User: I have a nanobody designed against KWG Leptospira, a protein from an unclassified Chryseobacterium.

Target: MPSFGMVEKEKEIIPIKYDGIGRFFGEGLVPAKVNEKWGFIDKKGKEVLPFKYDFAYKFSSGLACVEIDKKRGFIDKTGKVVIPIIYDETGAIFDNDEMEVEKDGRKFYIDKTGKEIE

Starting binder: QVQLVESGGGLVQAGGSLRLSCAASGSVSNILAAGWYRQAPGKQREVVATSLTLTISEYADSVKGRFTISRDNDKNTVDLQMNNLKPEDTADYYCRAIILLPDDEVDDYWGQGTQVTVSS

Predicted starting complex, target first:
């Protein structure tokens, strides 16, 4: 998972509680990190989805990759889990409505509903 | 380009108050998060107060209860109200802001600083 929401510069020398924020908005929201947890804020800086994920990607095509306890899954813009948070590895953005994931040492593709693609 | 400009610093007697203001100008769509930092001579820069979201603010223990950070996103300003000032608050104060740019890019900016001197 690439560094997501990192706004620190290499020259940051001050111990701070600024955690992180995504570099680009996706679908009106940007991931932001407060107290070591990621959530989502809008373009006015208002909390829209709570700060409860260990990691979060920006929204793309109605879904955002989130991480809890080293497992990944996908939520919609209301915070509803659409693809269960059970995968050891995922991408962040679906390519042609497909994404390669890894669970328990096995790699395979899923669609945007979480259904395995044969 | 975005520029952060601090104002409101100066000389004040212990127990007094000052209000620092940080104005973001240029191609600014909004301020997403902001903070005030300070650096006393010979010391490392430290966080004083942050406005992490519109509703979440945090403070250094040394200023809690005396300093208040506030944002006005309509004016693109971030203010620090400093009450009951102590000589230990003497420092250069810097504004930092996470800015939403017109192309939906997010970037990080620092101001040039404003000096606060608290006399005993």
């Amino acid at each position: 998972m690439p560094s997501f929401g990192m706004v620190e510069k290499e020259k940051e020398i001050i111990p701070i509680k600024y955690d992180g924020i995504g570099r680009f908005f996706g679908e009106g929201l940007v991931p932001a990190k407060v107290n070591e947890k990621w959530g989502f804020i809008d373009k006015k800086g208002k909390e829209v989805l709570p700060f409860k994920y260990d990691f979060a990607y920006k929204f793309s095509s109605g879904l955002a990759c989130v991480e809890i306890d080293k497992k990944r899954g996908f939520i919609d813009k209301t915070g509803k889990v659409v693809i269960p948070i059970i995968y050891d590895e995922t991408g962040a953005i679906f390519d042609n409505d497909e994404m390669e994931v890894e669970k328990d040492g096995r790699k395979f593709y899923i669609d945007k509903t979480g259904k395995e693609i044969e | 380009q975005v520029q952060l400009v601090e104002s409101g610093g100066g000389l004040v007697q212990a127990g007094g108050s000052l209000r620092l203001s940080c104005a973001a100008s240029g191609s600014v769509s909004n301020i997403l998060a902001a903070g005030w930092y300070r650096q006393a001579p010979g010391k490392q820069r430290e966080v004083v107060a942050t406005s992490l979201t519109l509703t979440i603010s945090e403070y250094a223990d040394s200023v809690k209860g005396r300093f208040t950070i506030s944002r006005d996103n309509d004016k693109n300003t971030v203010d620090l109200q400093m009450n009951n000032l102590k000589p230990e608050d003497t420092a250069d104060y810097y504004c930092r802001a996470i800015i939403l740019l017109p192309d939906d890019e997010v970037d990080d900016y620092w101001g040039q600083g404003t000096q606060v001197t608290v006399s005993s």

How does it sit?

Model: All structures and binding verdicts here are computed, not measured. Numbering is sequential along each chain, not an antibody scheme.

In the binder's CDR3, Asp104 and Val106 form backbone hydrogen bonds with target Phe25 and Arg23, respectively. Binder Leu32 and Leu100 rest against target Phe25 and Lys43, and that lysine also pairs with binder Asp104. CDR2 reaches target Val34, Lys44 and Gly45, while the framework covers target Ile16. This design is our first incumbent, the one a variant has to beat.

User: What does L32D+L52R+I56L+D104S do?

Model: Binder Leu32 touches target Ile21, Phe25 and Lys43, Leu52 meets target Val34, Ile56 is marginal, and Asp104 holds target Phe25 and Lys43. Computed binding goes down, and no reliable pose emerges. Putting charge on a hydrophobic patch while removing a salt bridge may explain it.

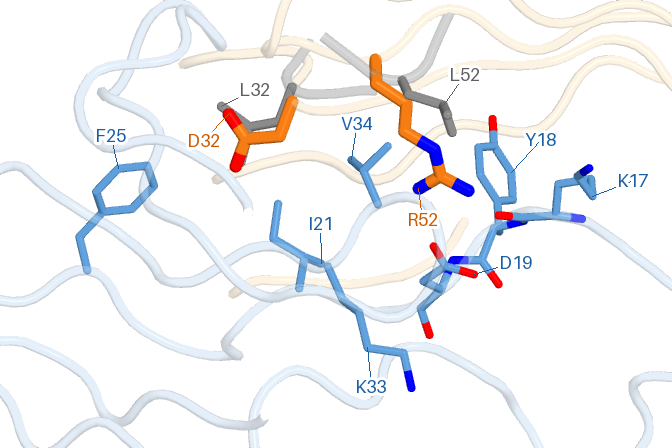
L32D and L52R overlaid on the earlier pose near target Ile21, Phe25 and Val34, with old side chains gray, new ones orange and target residues blue. In every panel, a dashed line is a polar contact in that particular model; the text counts only contacts that most of the models share.

User: And L54G+D104V+D107Y+D108G?

Model: Binder Leu54 lies on target Lys44 and Gly45, Asp104 pairs with target Lys43, Asp107 grazes target Arg23, and Asp108 has no stable partner. The variant is expected to reduce affinity. Its placement is uncertain, but valine cannot keep the salt bridge, which may contribute.

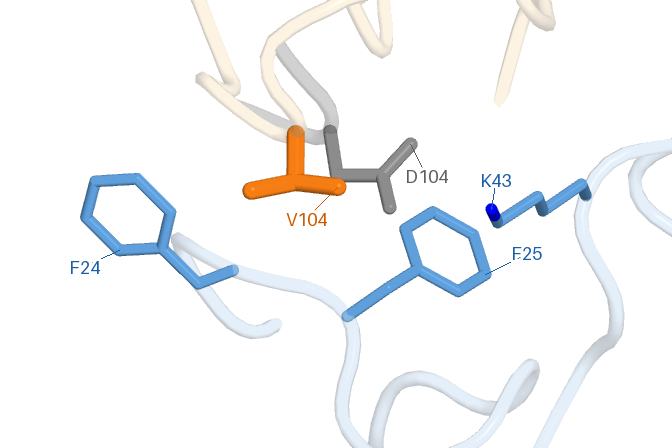
D104V overlaid on the earlier pose beside target Phe24, Phe25 and Lys43.

User: What about I31T+L54I+L100F+E105Q?

Model: Binder Ile31 makes no lasting contact, Leu54 meets target Lys44 and Gly45, Leu100 meets target Phe25 and Lys43, and Glu105 touches target Phe24. These replacements are expected to hurt. No dependable pose is available, so crowding by the new ring is only a guess.

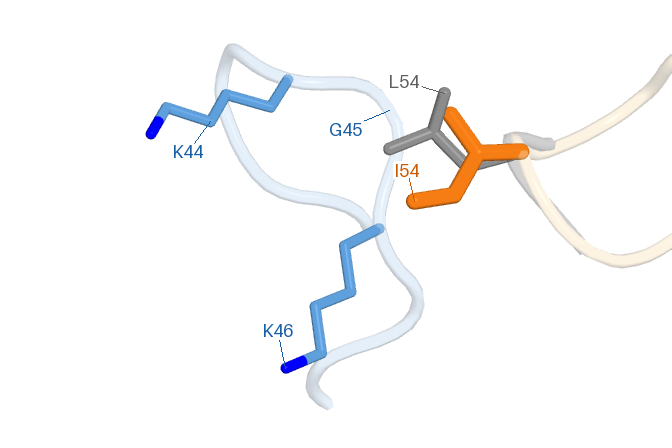
L54I beside target Lys44, Gly45 and Lys46.

User: How does A33G+L52Y+L54F+V106A fare?

Model: Binder Ala33 has no steady partner, the leucines cover target Val34, Lys44 and Gly45, and Val106 lies against target Arg23 and Phe25. Computed binding falls, leaving the pose unresolved. Alanine may supply too little packing, or the aromatics may fit CDR2 poorly.

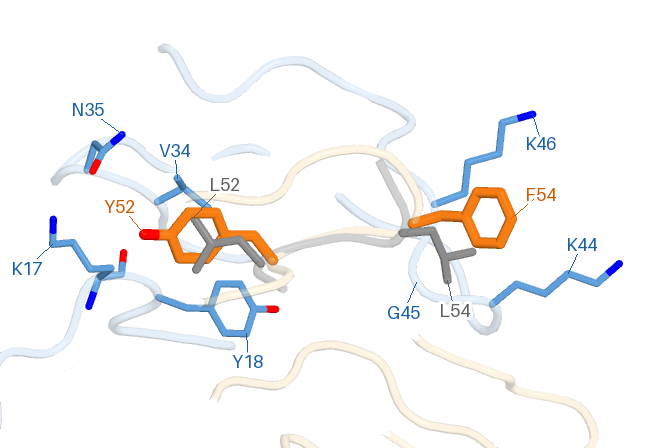
L52Y and L54F near target Lys17, Val34, Lys44 and Gly45.

User: What happens with S29V+L32I+L54E+L100E?

Model: Binder Ser29 has no regular contact. Leu32 and Leu100 share target Phe25 and Lys43, with Leu32 also reaching target Ile21, and Leu54 meets target Lys44 and Gly45. The combination is expected to help and becomes the incumbent.

Binder Glu100 keeps leucine's packing partners and adds a salt bridge to target Lys43. Ile32 retains target Phe25, while Val29 and Glu54 hold nothing steadily. The pose shifts, moving binder Leu52 from target Val34 to Lys17 and bringing binder Ile98 onto target Tyr18. Glutamate plausibly suits position 100 because its methylenes can pack while its tip pairs with lysine, though its contribution is not isolated.

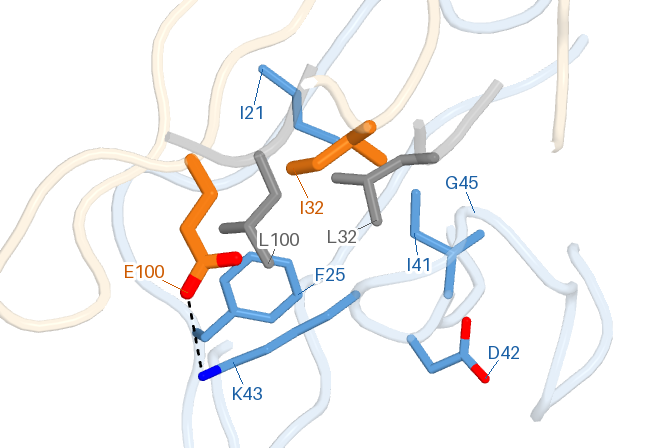
L32I and L100E near target Ile21, Phe25 and Lys43.

User: From that incumbent, what about A33Q+E100W?

Model: Binder Ala33 now touches target Tyr18, and Glu100 engages target Phe25 and Lys43. Computed binding drops sharply, with no trustworthy pose. Tryptophan gives up the charge pair, and either larger side chain might crowd the interface.

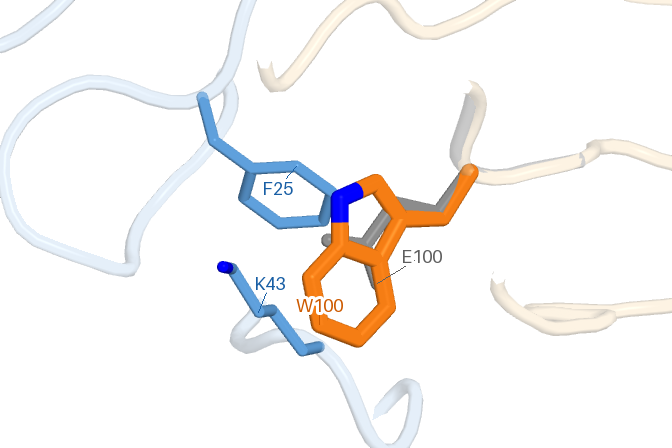
E100W overlaid on the earlier pose beside target Phe25 and Lys43.

User: And N30K+G35L?

Model: Binder Asn30 hydrogen-bonds to the backbone of target Lys43, while Gly35 has no stable contact. This pair is expected to hurt badly, and the binder cannot be placed reliably. Lysine may be repelled by the target's lysine-rich loop, or leucine may disturb the nanobody's own packing.

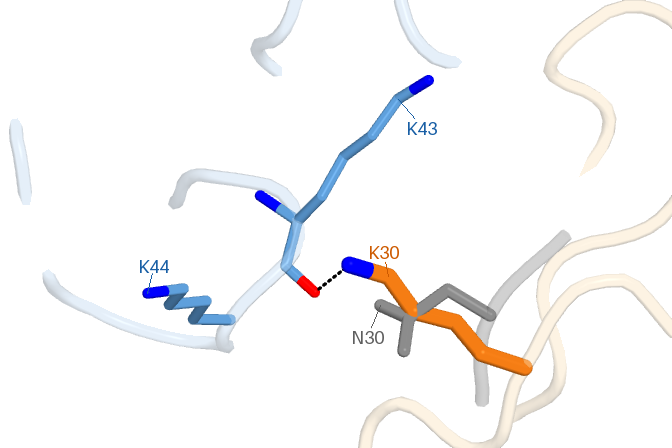
N30K near target Lys43 and Lys44.

User: What does T50M+R96I do?

Model: Binder Thr50 lacks a steady partner, and Arg96 only brushes target Ile16 and Tyr18. The variant is expected to reduce affinity greatly. It has no clear pose, and such sparse contacts do not explain the loss.

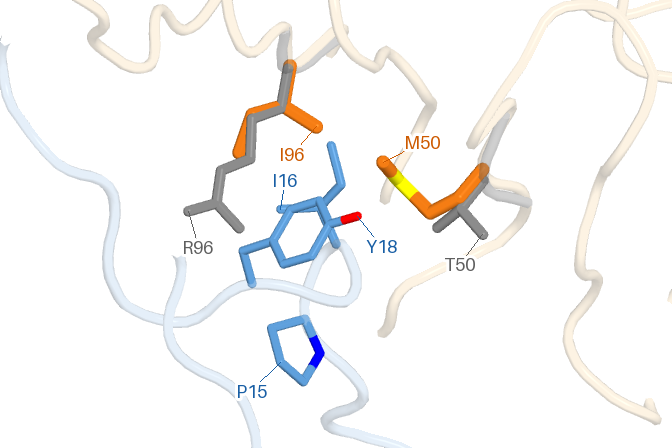
R96I and T50M overlaid on the earlier pose near target Pro15, Ile16 and Tyr18.

User: How about R96F+D103G?

Model: Binder Arg96 skims target Ile16 and Tyr18, and Asp103 skims target Phe24. Computed binding goes far down, without a convincing pose. The contacts say little, though arginine might support CDR3's shape and glycine might loosen it.

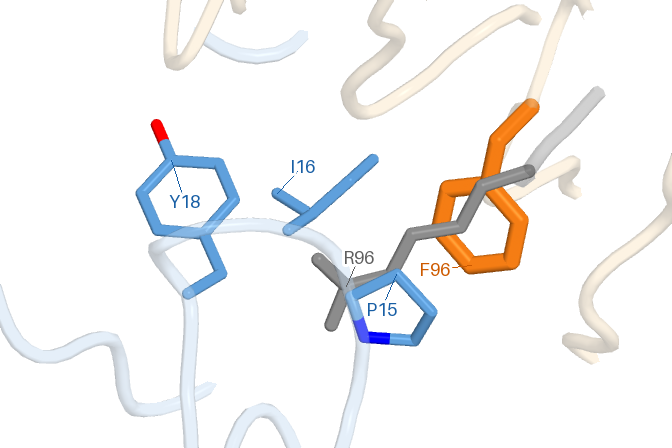
R96F near target Pro15, Ile16 and Tyr18.

User: And R96I+V106K?

Model: Binder Arg96 is marginal, as before, while Val106 sits on target Ile21 and Phe25 and bonds to the backbone of target Arg23. The pair is expected to hurt severely. The pose is undetermined, but lysine's charge seems ill suited to that hydrophobic spot, and losing arginine may also matter.

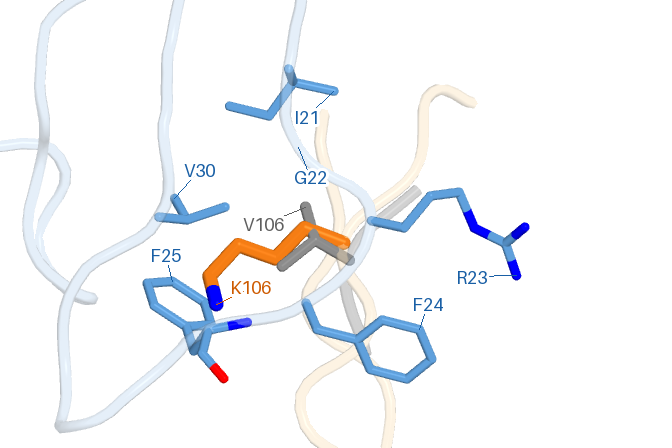
V106K overlaid on the earlier pose near target Ile21, Arg23 and Phe25.

User: What comes of N30Q+A33V+T53E+V106M?

Model: Binder Asn30 bonds to target Lys43, Ala33 touches target Tyr18, Thr53 touches target Gly45, and Val106 engages target Ile21, Arg23 and Phe25. Computed binding falls steeply, and no pose is credible. Every side chain grows, so crowding is possible, but no single culprit stands out.

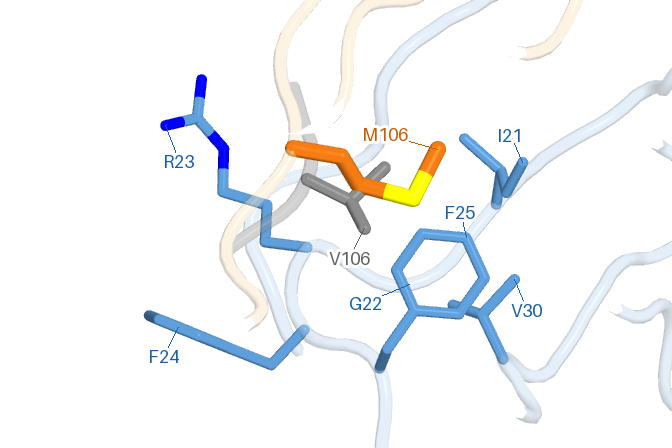
V106M near target Ile21, Arg23 and Phe25.

User: What about A33Y+L101I?

Model: Binder Ala33 rests on target Tyr18, and Leu101 has no consistent contact. This variant is expected to enhance affinity greatly and becomes the incumbent.

Binder Tyr33 lies against target Lys17 and Tyr18 and hydrogen-bonds to the backbone of that lysine. Binder Tyr37 and Arg96 gain bonds to the same backbone. Ile101 remains unengaged, so tyrosine is the likelier cause, although the two came together. Its ring offers a broad packing surface, and its hydroxyl can reach exposed backbone in a loop.

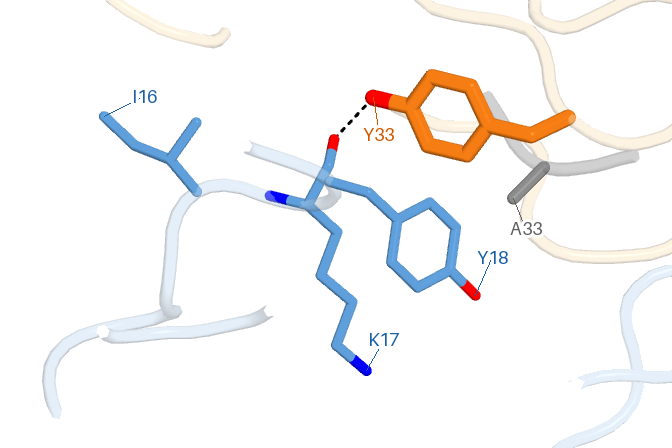
A33Y beside target Ile16, Lys17 and Tyr18.

User: Building on that, what does L52E+T53D+R96V+E100F do?

Model: Binder Leu52 touches target Lys17, Thr53 touches target Gly45, Arg96 bonds to the backbone of target Lys17 and Tyr18, and Glu100 pairs with target Lys43. Computed binding goes down heavily.

In a shifted pose, binder Glu52 gains a salt bridge to target Lys17, but Asp53 hardly makes contact, Val96 disengages and Tyr37 loses its hydrogen bond. Binder Phe100 keeps the packing without the charge pair. The new bridge apparently cannot repay those losses.

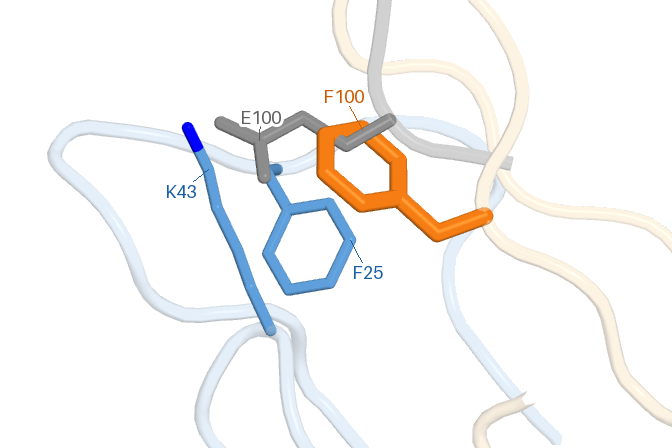
E100F beside target Phe25 and Lys43.

User: And V28I+D103Y?

Model: Binder Val28 has no steady partner, and Asp103 just grazes target Phe24. Computed binding is essentially unchanged, so the incumbent stays. The new residues are equally uninvolved, which probably explains the tolerance.

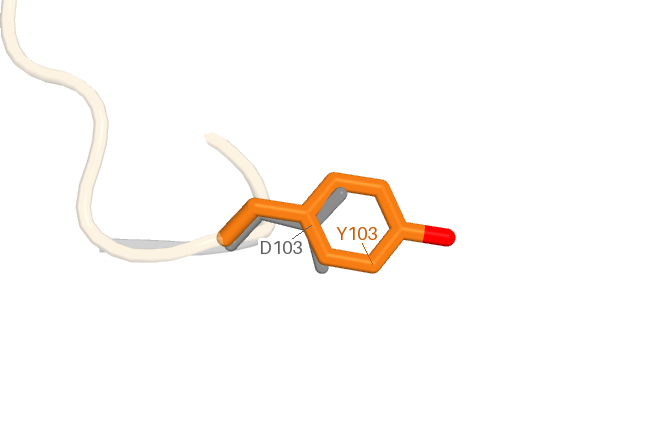
D103Y, with no target residue close enough to be drawn.

User: How does Y59K+R96N+I98P+D103S fare?

Model: Binder Tyr59 and Asp103 brush target Ile14 and Phe24, respectively. Arg96 bonds to target Lys17 and Tyr18, and Ile98 covers target Tyr18 and Ile21. The set is expected to hurt substantially and yields no reliable pose. Asparagine may be too short for arginine's bonds, and proline could distort CDR3.

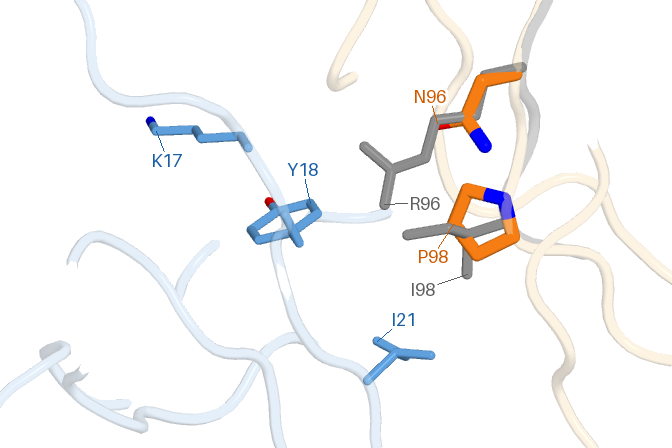
R96N and I98P overlaid on the earlier pose near target Lys17, Tyr18 and Ile21.

User: What about I32L+Y33A+E100L+I101L?

Model: These restore starting residues. Binder Ile32 touches target Phe25, Tyr33 holds target Lys17 and Tyr18, Glu100 pairs with target Lys43, and Ile101 is unengaged. The reversal is expected to reduce affinity sharply.

The pose moves, binder Ala33 loses contact, and binder Tyr37 and Arg96 release target Lys17. Binder Leu32 and Leu100 both meet target Phe25 and Lys43, but the glutamate's salt bridge is gone. New contacts, including a bond from binder Asn73 to the backbone of target Lys44, seem insufficient. This fits the idea that tyrosine organizes the neighboring hydrogen bonds.

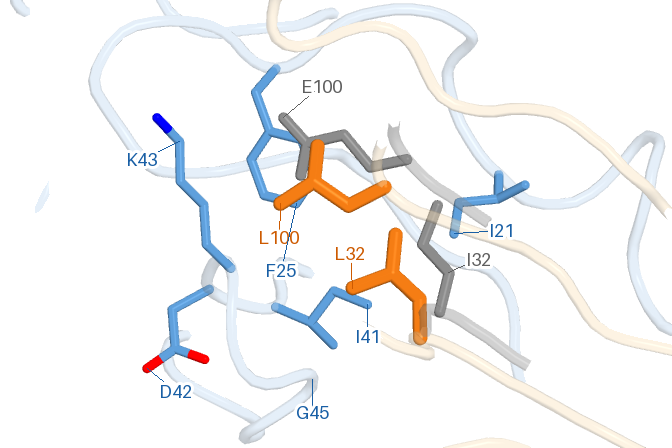
I32L and E100L near target Phe25 and Lys43, with the old binder overlaid on the new pose.

User: And R96K+V106I?

Model: Binder Arg96 bonds to target Lys17 and Tyr18, while Val106 bonds to target Arg23 and touches target Phe25. Computed binding plunges, with no settled pose. Both replacements are conservative, so shape may matter: lysine lacks arginine's spread of hydrogen-bond donors, and isoleucine adds bulk. Either could be responsible.

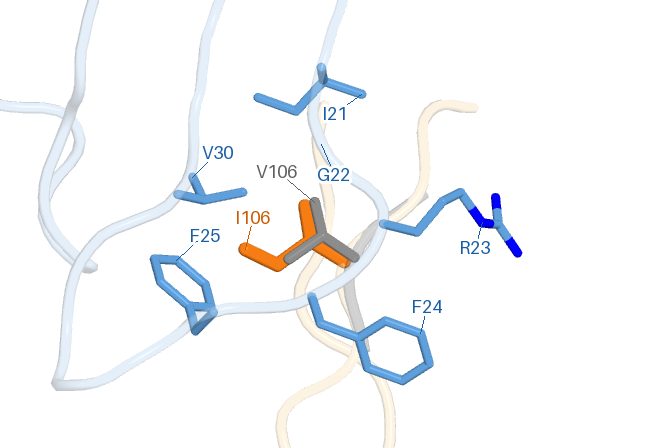
V106I overlaid on the earlier pose near target Ile21, Arg23 and Phe25.

User: What does Y33N+R96Q+I98L+D108E do?

Model: Binder Tyr33 and Arg96 hold target Lys17 and Tyr18, Ile98 covers target Tyr18 and Ile21, and Asp108 skims target Ile21. This variant is expected to hurt greatly. Its pose is unclear, but the smaller amides probably cannot match tyrosine's surface or arginine's reach.

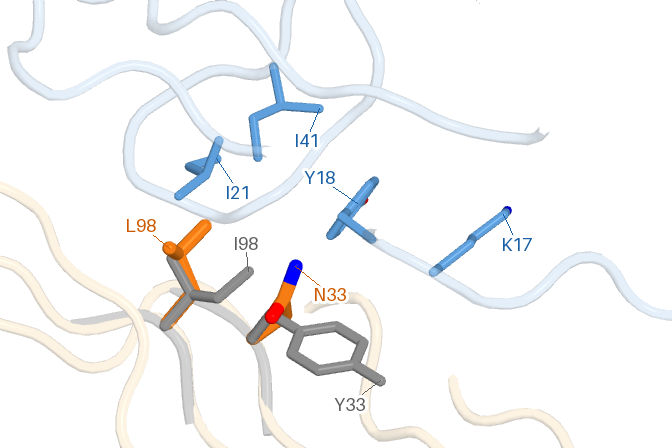
I98L and Y33N overlaid on the earlier pose near target Lys17, Tyr18 and Ile21.

User: How about Y33G+R96T?

Model: Both binder residues bond to the backbone of target Lys17 and also engage target Tyr18. Computed binding goes down steeply, and no dependable pose remains. Glycine and threonine are likely too short to reach that loop.

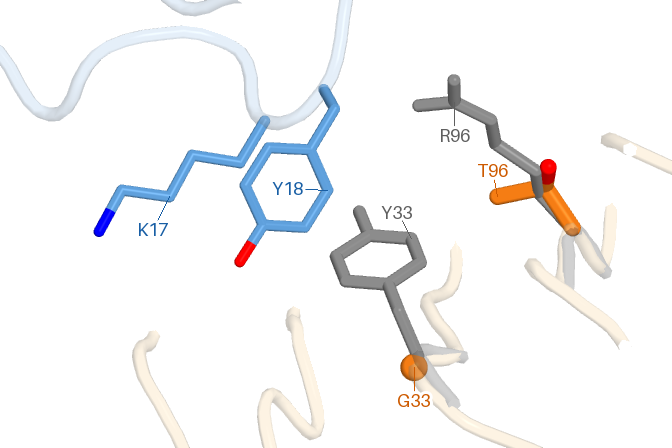
Y33G and R96T overlaid on the earlier pose beside target Lys17 and Tyr18.

User: Which design is best overall, and what does this target want?

Model: The best carries S29V+L32I+A33Y+L54E+L100E+L101I. Its predicted binding is far better than the start's, with moderate confidence in the modelled interface.

Final binder: QVQLVESGGGLVQAGGSLRLSCAASGSVVNIIYAGWYRQAPGKQREVVATSLTETISEYADSVKGRFTISRDNDKNTVDLQMNNLKPEDTADYYCRAIIEIPDDEVDDYWGQGTQVTVSS

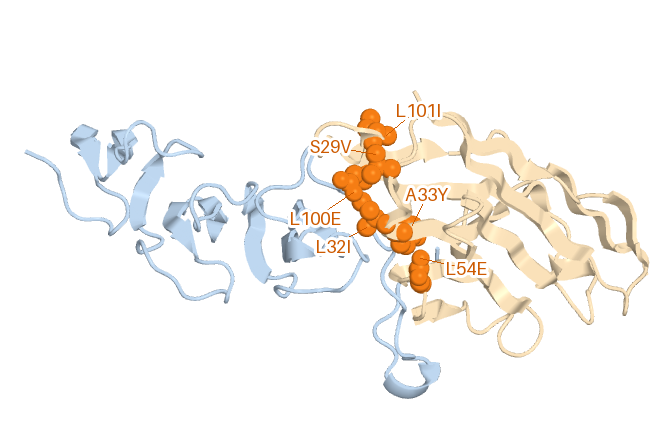
The final complex, target pale blue and binder pale orange, with side chains that differ from the start as orange spheres.

The predictions favor side chains that reach and hydrogen-bond to the backbone around target Lys17 and Tyr18: binder Tyr33, Tyr37 and Arg96. They favor modest aliphatic residues, binder Ile32, Ile98 and Val106, over the patch formed by target Tyr18, Ile21 and Phe25, with CDR3 bonded backbone to backbone to target Arg23 and Phe25.

Acidic residues face the target's positive charges. Binder Glu100 and Asp104 pair with target Lys43, Glu58 with target Lys17, and Asp107 with target Arg23. Binder Asn30 adds a neutral hydrogen bond to the backbone of target Lys43.

The predictions argue against hydrophobic residues at binder position 100, charge at 32 or 106, shrinking Tyr33, and replacing Arg96 or Val106 even conservatively, while 28 and 103 look more tolerant. Because the replacements always came in groups, each of these preferences remains an inference.